The starting design is an antibody Fv set against a thioredoxin from Bacteroidota.

Target: MQNVFSYADFSQKMEGHDRVALLIHNPENEFSRCAFRSITEALHLSQTISVFIADVSQVRDIHSVYRIENEPSLLLFVKGELVNVVEGCHESDYFKAMMDHGLSGKN

Starting design: VH: EVQLVESGGGLVQPGGSLRLSCAASGFSISSSSSHWVRQAPGKGLEWVASISGDGSRTYYADSVKGRFTISADTSKNTAYLQMNSLRAEDTAVYYCARYHGGGVTRAFAYWGQGTLVTVSS VL: DIQMTQSPSSLSASVGDRVTITCRASQSIFNFLAWYQQKPGKAPKLLIYSASNLQSGVPSRFSGSRSGTDFTLTISSLQPEDFATYYCQQNLGAPYTFGQGTKVEIK

Computed backbone of the complex, before any changes:
């Protein structure tokens, strides 16, 4: 996962990508650490999407743009538009499925 | 099966207090946000409050800020709405609601049956 | 805060009619728009999530669409059980604002 350091940084890095994910991560939060490990494992299995990470201890300007209420939150984008938000920790297979097929927003 | 059951409604005088409970089963309330939505008799739906799954963030409608407090107890898998300084306009059926377990979308797929709060002298 | 303007406030229709209800957001909410049905004395029921996705168990005569900040719920052939009140809601984040509702009545 590649780090982003601001909303502007994320916006620039998102350009040119058809499908992007952004993990809003709080290292002090148990569920966020859980999701980080599960997403990392999902990326080892396979991935067709660029995944970025924003550490809330360093990045605070993204929350208001996308109305982030919970950490962890995995934001899914298609052609620069937010299409889904996955909150909480899940199994690596769940995160892989969402990153592969999250365009529908279906469970 | 996911279920939400509200309790604690009743008749209370203006200026009084009441605590509503929303007992959840079939999922953990820590997995995503919990919400309260109310509906005055013959009126539309009004979102009232929400609390994040980890309890770190709370949000309130302007109409209830400073009077209502949302909280959660994960050991009892229950969300609460403490209502203080009640007014006649708080008279409504109060629903607890939440989106899909696991936090995939934010549409409120799960609702309780509602509990009636009547604020009257 | 995001305002949701729903119209009409009520309509009269006959069984078999095509019914269209609209909802406008005061700013972009992407596809984070839900539609609910409510019958007297009952809790609301989710019909459509993510603007156009049909909730499990909801009849296919219900559909949703989006054009920018304008959203539409359509009932292709109204049935007797569809006489109810309908609400849109933005689900991008708090405050989770509802439209004022549309009462669908027998003509």

All structures and binding outcomes here are computational predictions, untested by experiment. Numbering runs sequentially along each chain. Binder residues are marked VH or VL; unmarked residues are the target's.

VL F30 and VL F32 rest against Y66 and the E81–V85 strand. CDR-H2 and CDR-L3 meet the loop bearing R67, E69 and N70, while CDR-H3 reaches E87 and the C-terminal tail. Each candidate is compared with the parent, the best design so far.

## Candidate 1

Problem: What happens to binding with Y to M at VL position 49 and G to H at VL position 93?

Solution: Binding probably deteriorates sharply. Framework VL Y49 grazes the tail, and VL G93 in CDR-L3 grazes R67 and E69. The candidate has no reliable pose, so contacts cannot explain the loss.

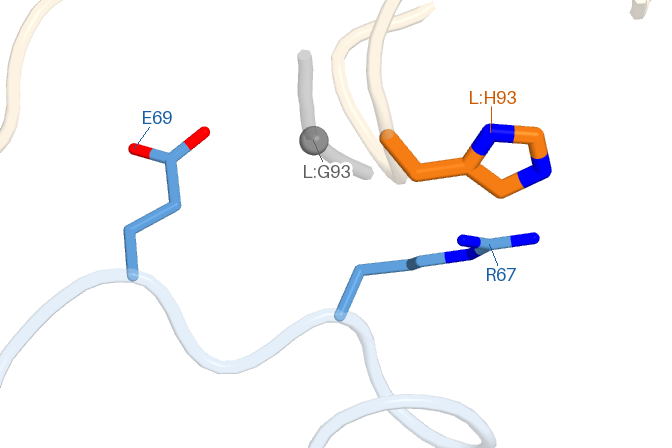
VL G to H at 93 near R67 and E69, with the old side chain gray, the new orange and target residues blue. In every panel, a dashed line is a polar contact in that particular model; the text follows the consensus of the predictions, so the two can differ.

## Candidate 2

Problem: Are S to M at VH position 33 and D to E at VH position 54 an upgrade?

Solution: No, a predicted downgrade. VH M33 in CDR-H1 loses serine's hydrogen bond to N70, and VH Y99 loses its bond to E87. Those losses may outweigh moving CDR-H2's negative charge away from E71.

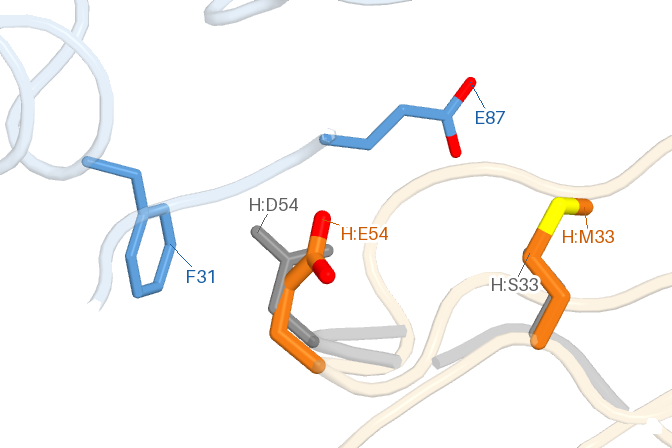
VH S to M at 33 and D to E at 54, with F31 and E87.

## Candidate 3

Problem: Is S to N at VH position 31 likely to strengthen binding?

Solution: No, it is probably neutral. Both small polar residues merely brush E87 and G88 from CDR-H1, with asparagine also skimming F31.

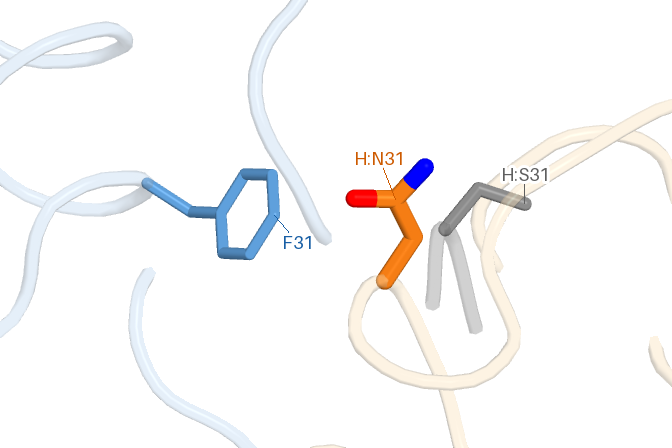
VH S to N at 31, with F31.

## Candidate 4

Problem: Do G to V at VH position 103 and Y to R at VL position 96 weaken binding?

Solution: Not weaker, just equivalent in the model. VL R96 replaces tyrosine's hydrogen bond and packing against E69 with a salt bridge, perhaps an even trade. VH V103 in CDR-H3, like glycine, makes only glancing contact.

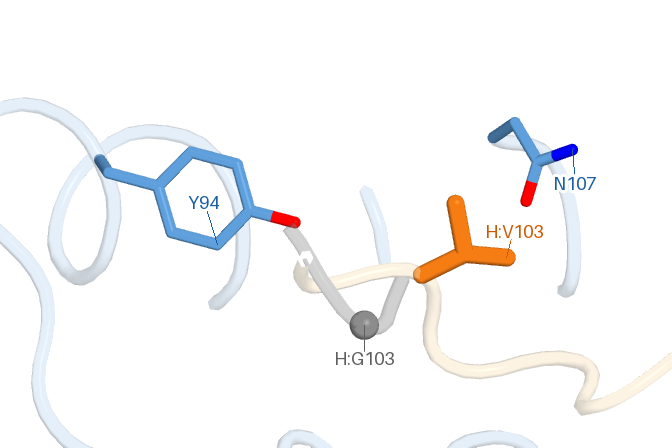
VH G to V at 103, with Y94 and N107.

## Candidate 5

Problem: What happens to binding with Y to F at VH position 99?

Solution: Binding probably deteriorates. Phenylalanine lacks the hydroxyl that hydrogen-bonds to E87, leaving this CDR-H3 residue without a lasting target contact.

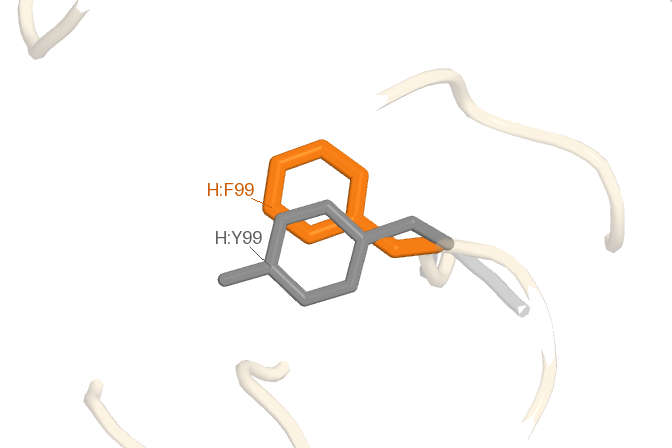
VH Y to F at 99, with no target residue close enough to draw.

## Candidate 6

Problem: Is T to N at VH position 105 an upgrade?

Solution: No, a predicted sideways move. Where threonine in CDR-H3 skims N84, asparagine packs against it and hydrogen-bonds to the V83 and V85 backbone. VL F32 loses its packing on V83, possibly offsetting the gain.

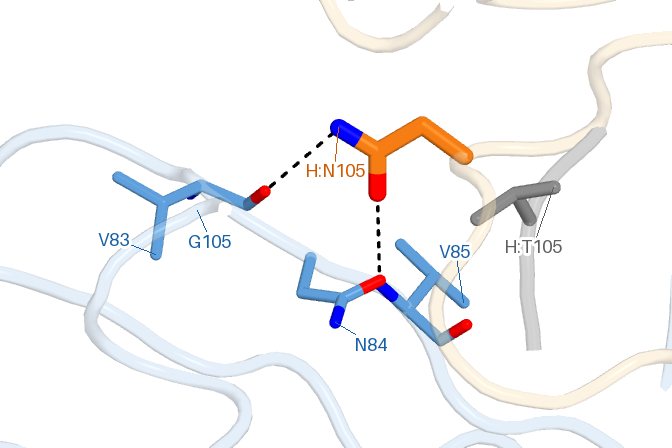
VH T to N at 105, with V83, N84, V85 and G105.

## Candidate 7

Problem: Are G to Q at VH position 53 and G to D at VL position 93 likely to strengthen binding?

Solution: No, they probably weaken it greatly. In the parent, the VH G53 backbone bonds to N70 and VL G93 lies beside E69. No dependable pose emerges. Crowding or charge repulsion is plausible, but neither swap is tested alone.

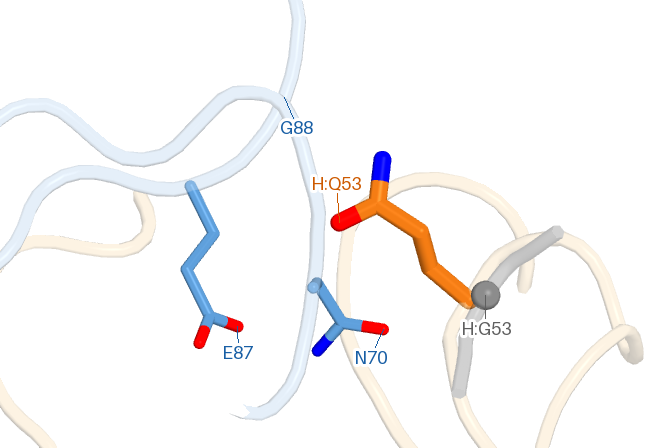
VH G to Q at 53, with N70, E87 and G88.

## Candidate 8

Problem: Do G to P at VH position 102 and T to R at VH position 105 weaken binding?

Solution: Not weaker; predicted stronger, in fact. Two light touches from CDR-H3 become substantial contacts. VH P102 packs against Y94 and hydrogen-bonds to it through the backbone. VH R105 forms salt bridges with E69 and E87 and pairs backbones with V85, apparently compensating as VH Y99 and VH R106 release E87. This candidate becomes the parent.

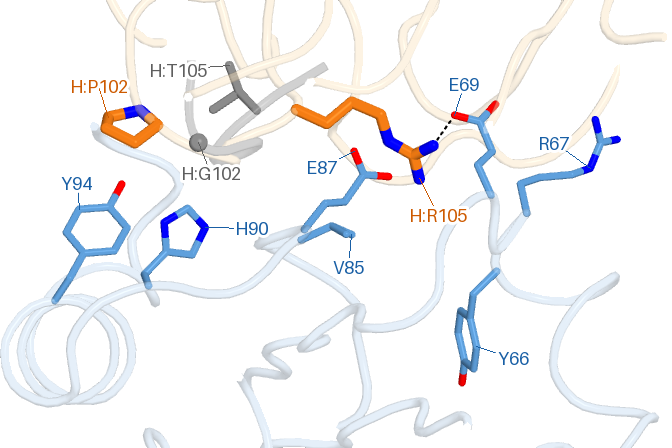
VH G to P at 102 and T to R at 105, with E69, V85, E87 and Y94.

## Candidate 9

Problem: What happens to binding with R to H at VH position 105?

Solution: Binding probably deteriorates sharply. Histidine hydrogen-bonds to N107 but loses both salt bridges and the V85 pairing, although VH R106 regains E87. Shorter and mostly uncharged, it seems unable to span the two glutamates.

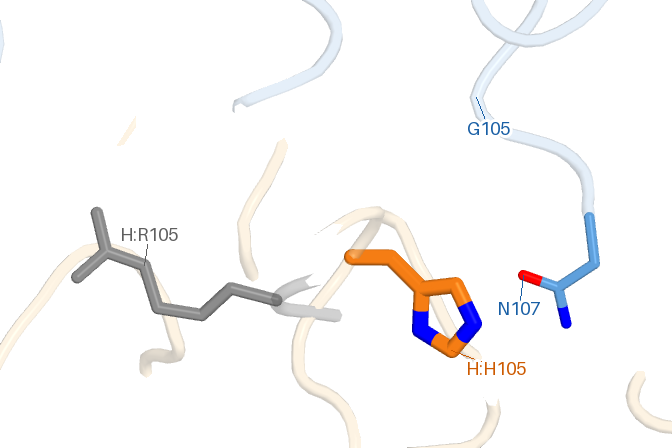
VH R to H at 105, with G105 and N107.

## Candidate 10

Problem: Is P to Y at VH position 102 an upgrade?

Solution: No, a predicted downgrade. Tyrosine still packs against Y94, but the backbone bond disappears, as do VH R105's salt bridges and V85 pairing. Proline's rigidity may hold the loop in place for that arginine.

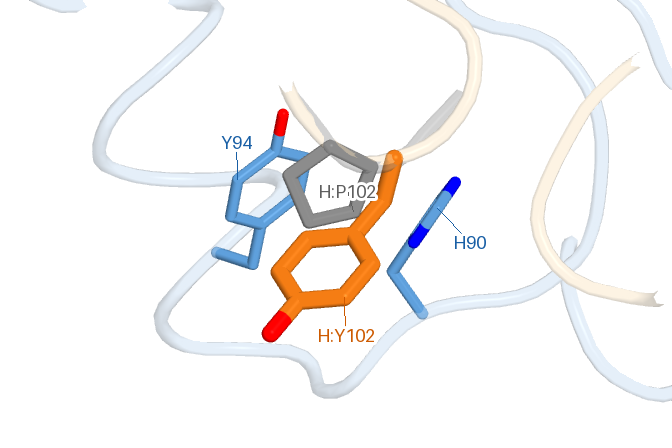
VH P to Y at 102, with H90 and Y94.

## Candidate 11

Problem: Is R to N at VH position 57 likely to strengthen binding?

Solution: Yes, likely. This CDR-H2 residue exchanges a salt bridge with E71 for hydrogen bonds to N70 and the E69 backbone. A short amide seems to fit this loop better, despite some lost VL packing. This candidate becomes the parent.

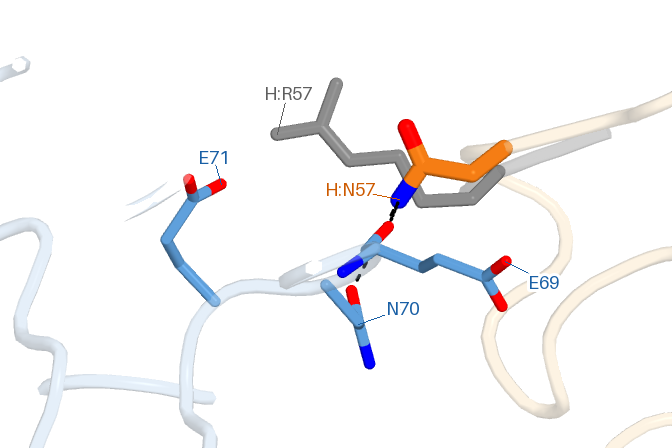
VH R to N at 57, with E69, N70 and E71.

## Candidate 12

Problem: Do P to G at VH position 102 and G to Q at VH position 103 weaken binding?

Solution: Yes, the model predicts a much weaker binder. The pose shifts, the hold on Y94 loosens, and VH G103's backbone pairing with E87 disappears. VH R105 also loses its E69 salt bridge. Either swap could be unsettling the loop.

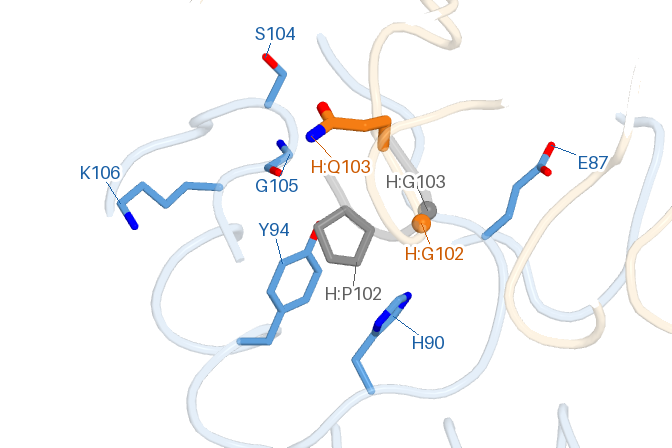
VH P to G at 102 and G to Q at 103, with E87, H90 and Y94.

## Candidate 13

Problem: What happens to binding with F to K at VL position 32?

Solution: Binding probably deteriorates sharply, and no trustworthy pose is found. The CDR-L1 phenylalanine covers L82 through V85, a largely hydrophobic stretch that presumably suits a charged lysine poorly.

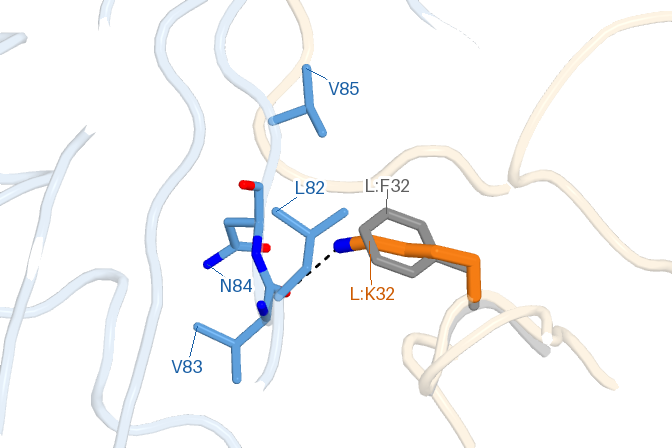
VL F to K at 32, with L82, V83, N84 and V85.

## Candidate 14

Problem: Are P to G at VH position 102 and R to T at VH position 105 an upgrade?

Solution: No, a large predicted downgrade. Restoring these starting residues leaves only faint contacts in place of the Y94 packing, both salt bridges and the V85 pairing. Keeping VH N57 does not compensate.

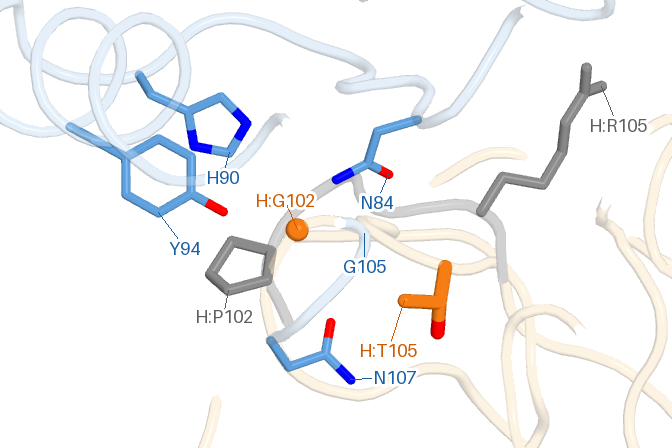
VH P to G at 102 and R to T at 105, with N84, Y94 and G105.

## Candidate 15

Problem: Is S to N at VH position 56 likely to strengthen binding?

Solution: No, it is probably neutral. Serine in CDR-H2 only brushes N70 and asparagine makes no persistent contact, so little seems at stake.

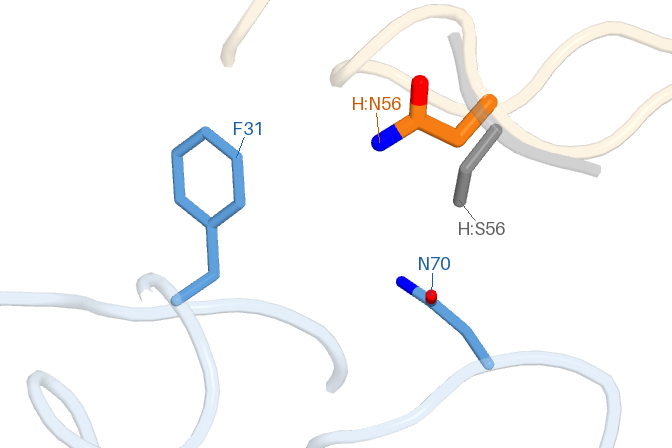
VH S to N at 56, with F31 and N70.

## Candidate 16

Problem: Does Y to F at VH position 59 weaken binding?

Solution: Not weaker, just equivalent in the model. The CDR-H2 ring still packs against E69, and the lost hydrogen bond to that residue's backbone appears dispensable.

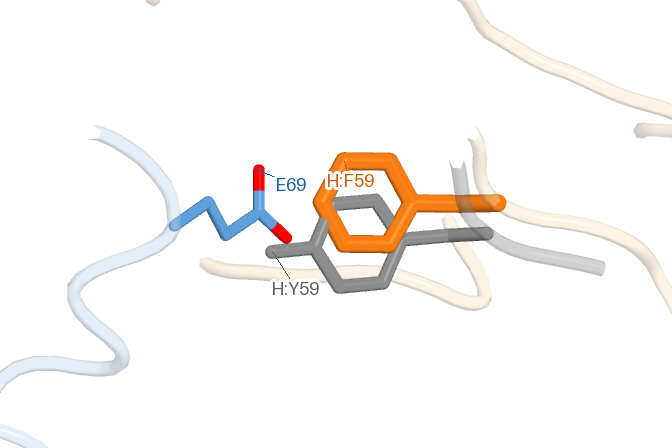
VH Y to F at 59, with E69.

## Candidate 17

Problem: What happens to binding with G to T at VH position 101 and G to P at VH position 103?

Solution: Binding probably deteriorates sharply. VH T101 loses glycine's faint touch on Y94. VH P103 packs against the target's H101 but loses the E87 backbone pairing, perhaps because proline has no amide hydrogen. VH P102's bond to Y94 also goes, and the swaps' effects cannot be separated.

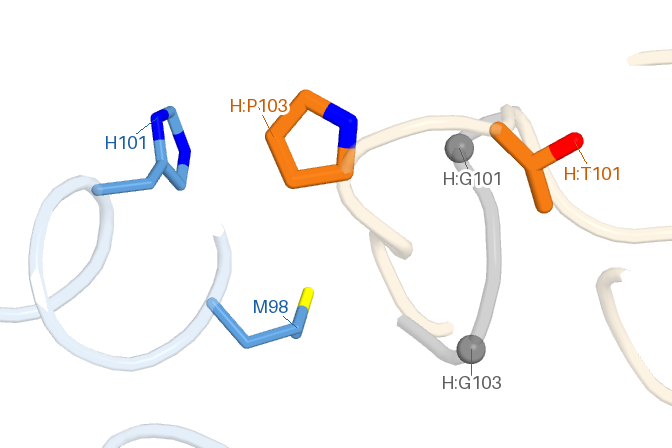
VH G to T at 101 and G to P at 103, with the target's M98 and H101.

## The final design

The best design is candidate 11, carrying R to N at VH position 57, G to P at VH position 102 and T to R at VH position 105. Its predicted binding is far better than the start's, with moderate confidence in the interface.

Final design: VH: EVQLVESGGGLVQPGGSLRLSCAASGFSISSSSSHWVRQAPGKGLEWVASISGDGSNTYYADSVKGRFTISADTSKNTAYLQMNSLRAEDTAVYYCARYHGPGVRRAFAYWGQGTLVTVSS VL: DIQMTQSPSSLSASVGDRVTITCRASQSIFNFLAWYQQKPGKAPKLLIYSASNLQSGVPSRFSGSRSGTDFTLTISSLQPEDFATYYCQQNLGAPYTFGQGTKVEIK

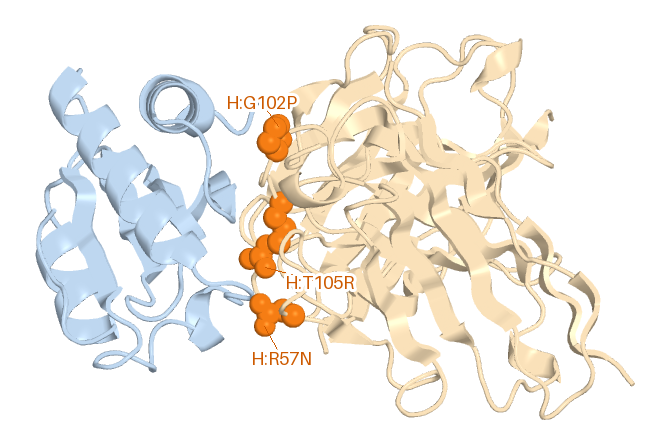
The final complex, target pale blue and binder pale orange, with changed side chains as orange spheres.

The predictions favor a long, positive side chain at VH 105 between E69 and E87, supported by proline at VH 102 against Y94. They also favor a short amide at VH 57 beside N70 and an aromatic ring at VL 32 over L82–V85. VH 31, VH 56 and the VH Y59 hydroxyl look more forgiving.

They argue against histidine at VH 105, tyrosine at VH 102, lysine at VL 32, and removing the VH Y99 hydroxyl while it bonds to E87. Keeping glycine at VH 53, VH 101, VH 103 and VL 93 is the cautious choice, though these are only replaced alongside other swaps, and valine at VH 103 is tolerated before the E87 backbone pairing forms.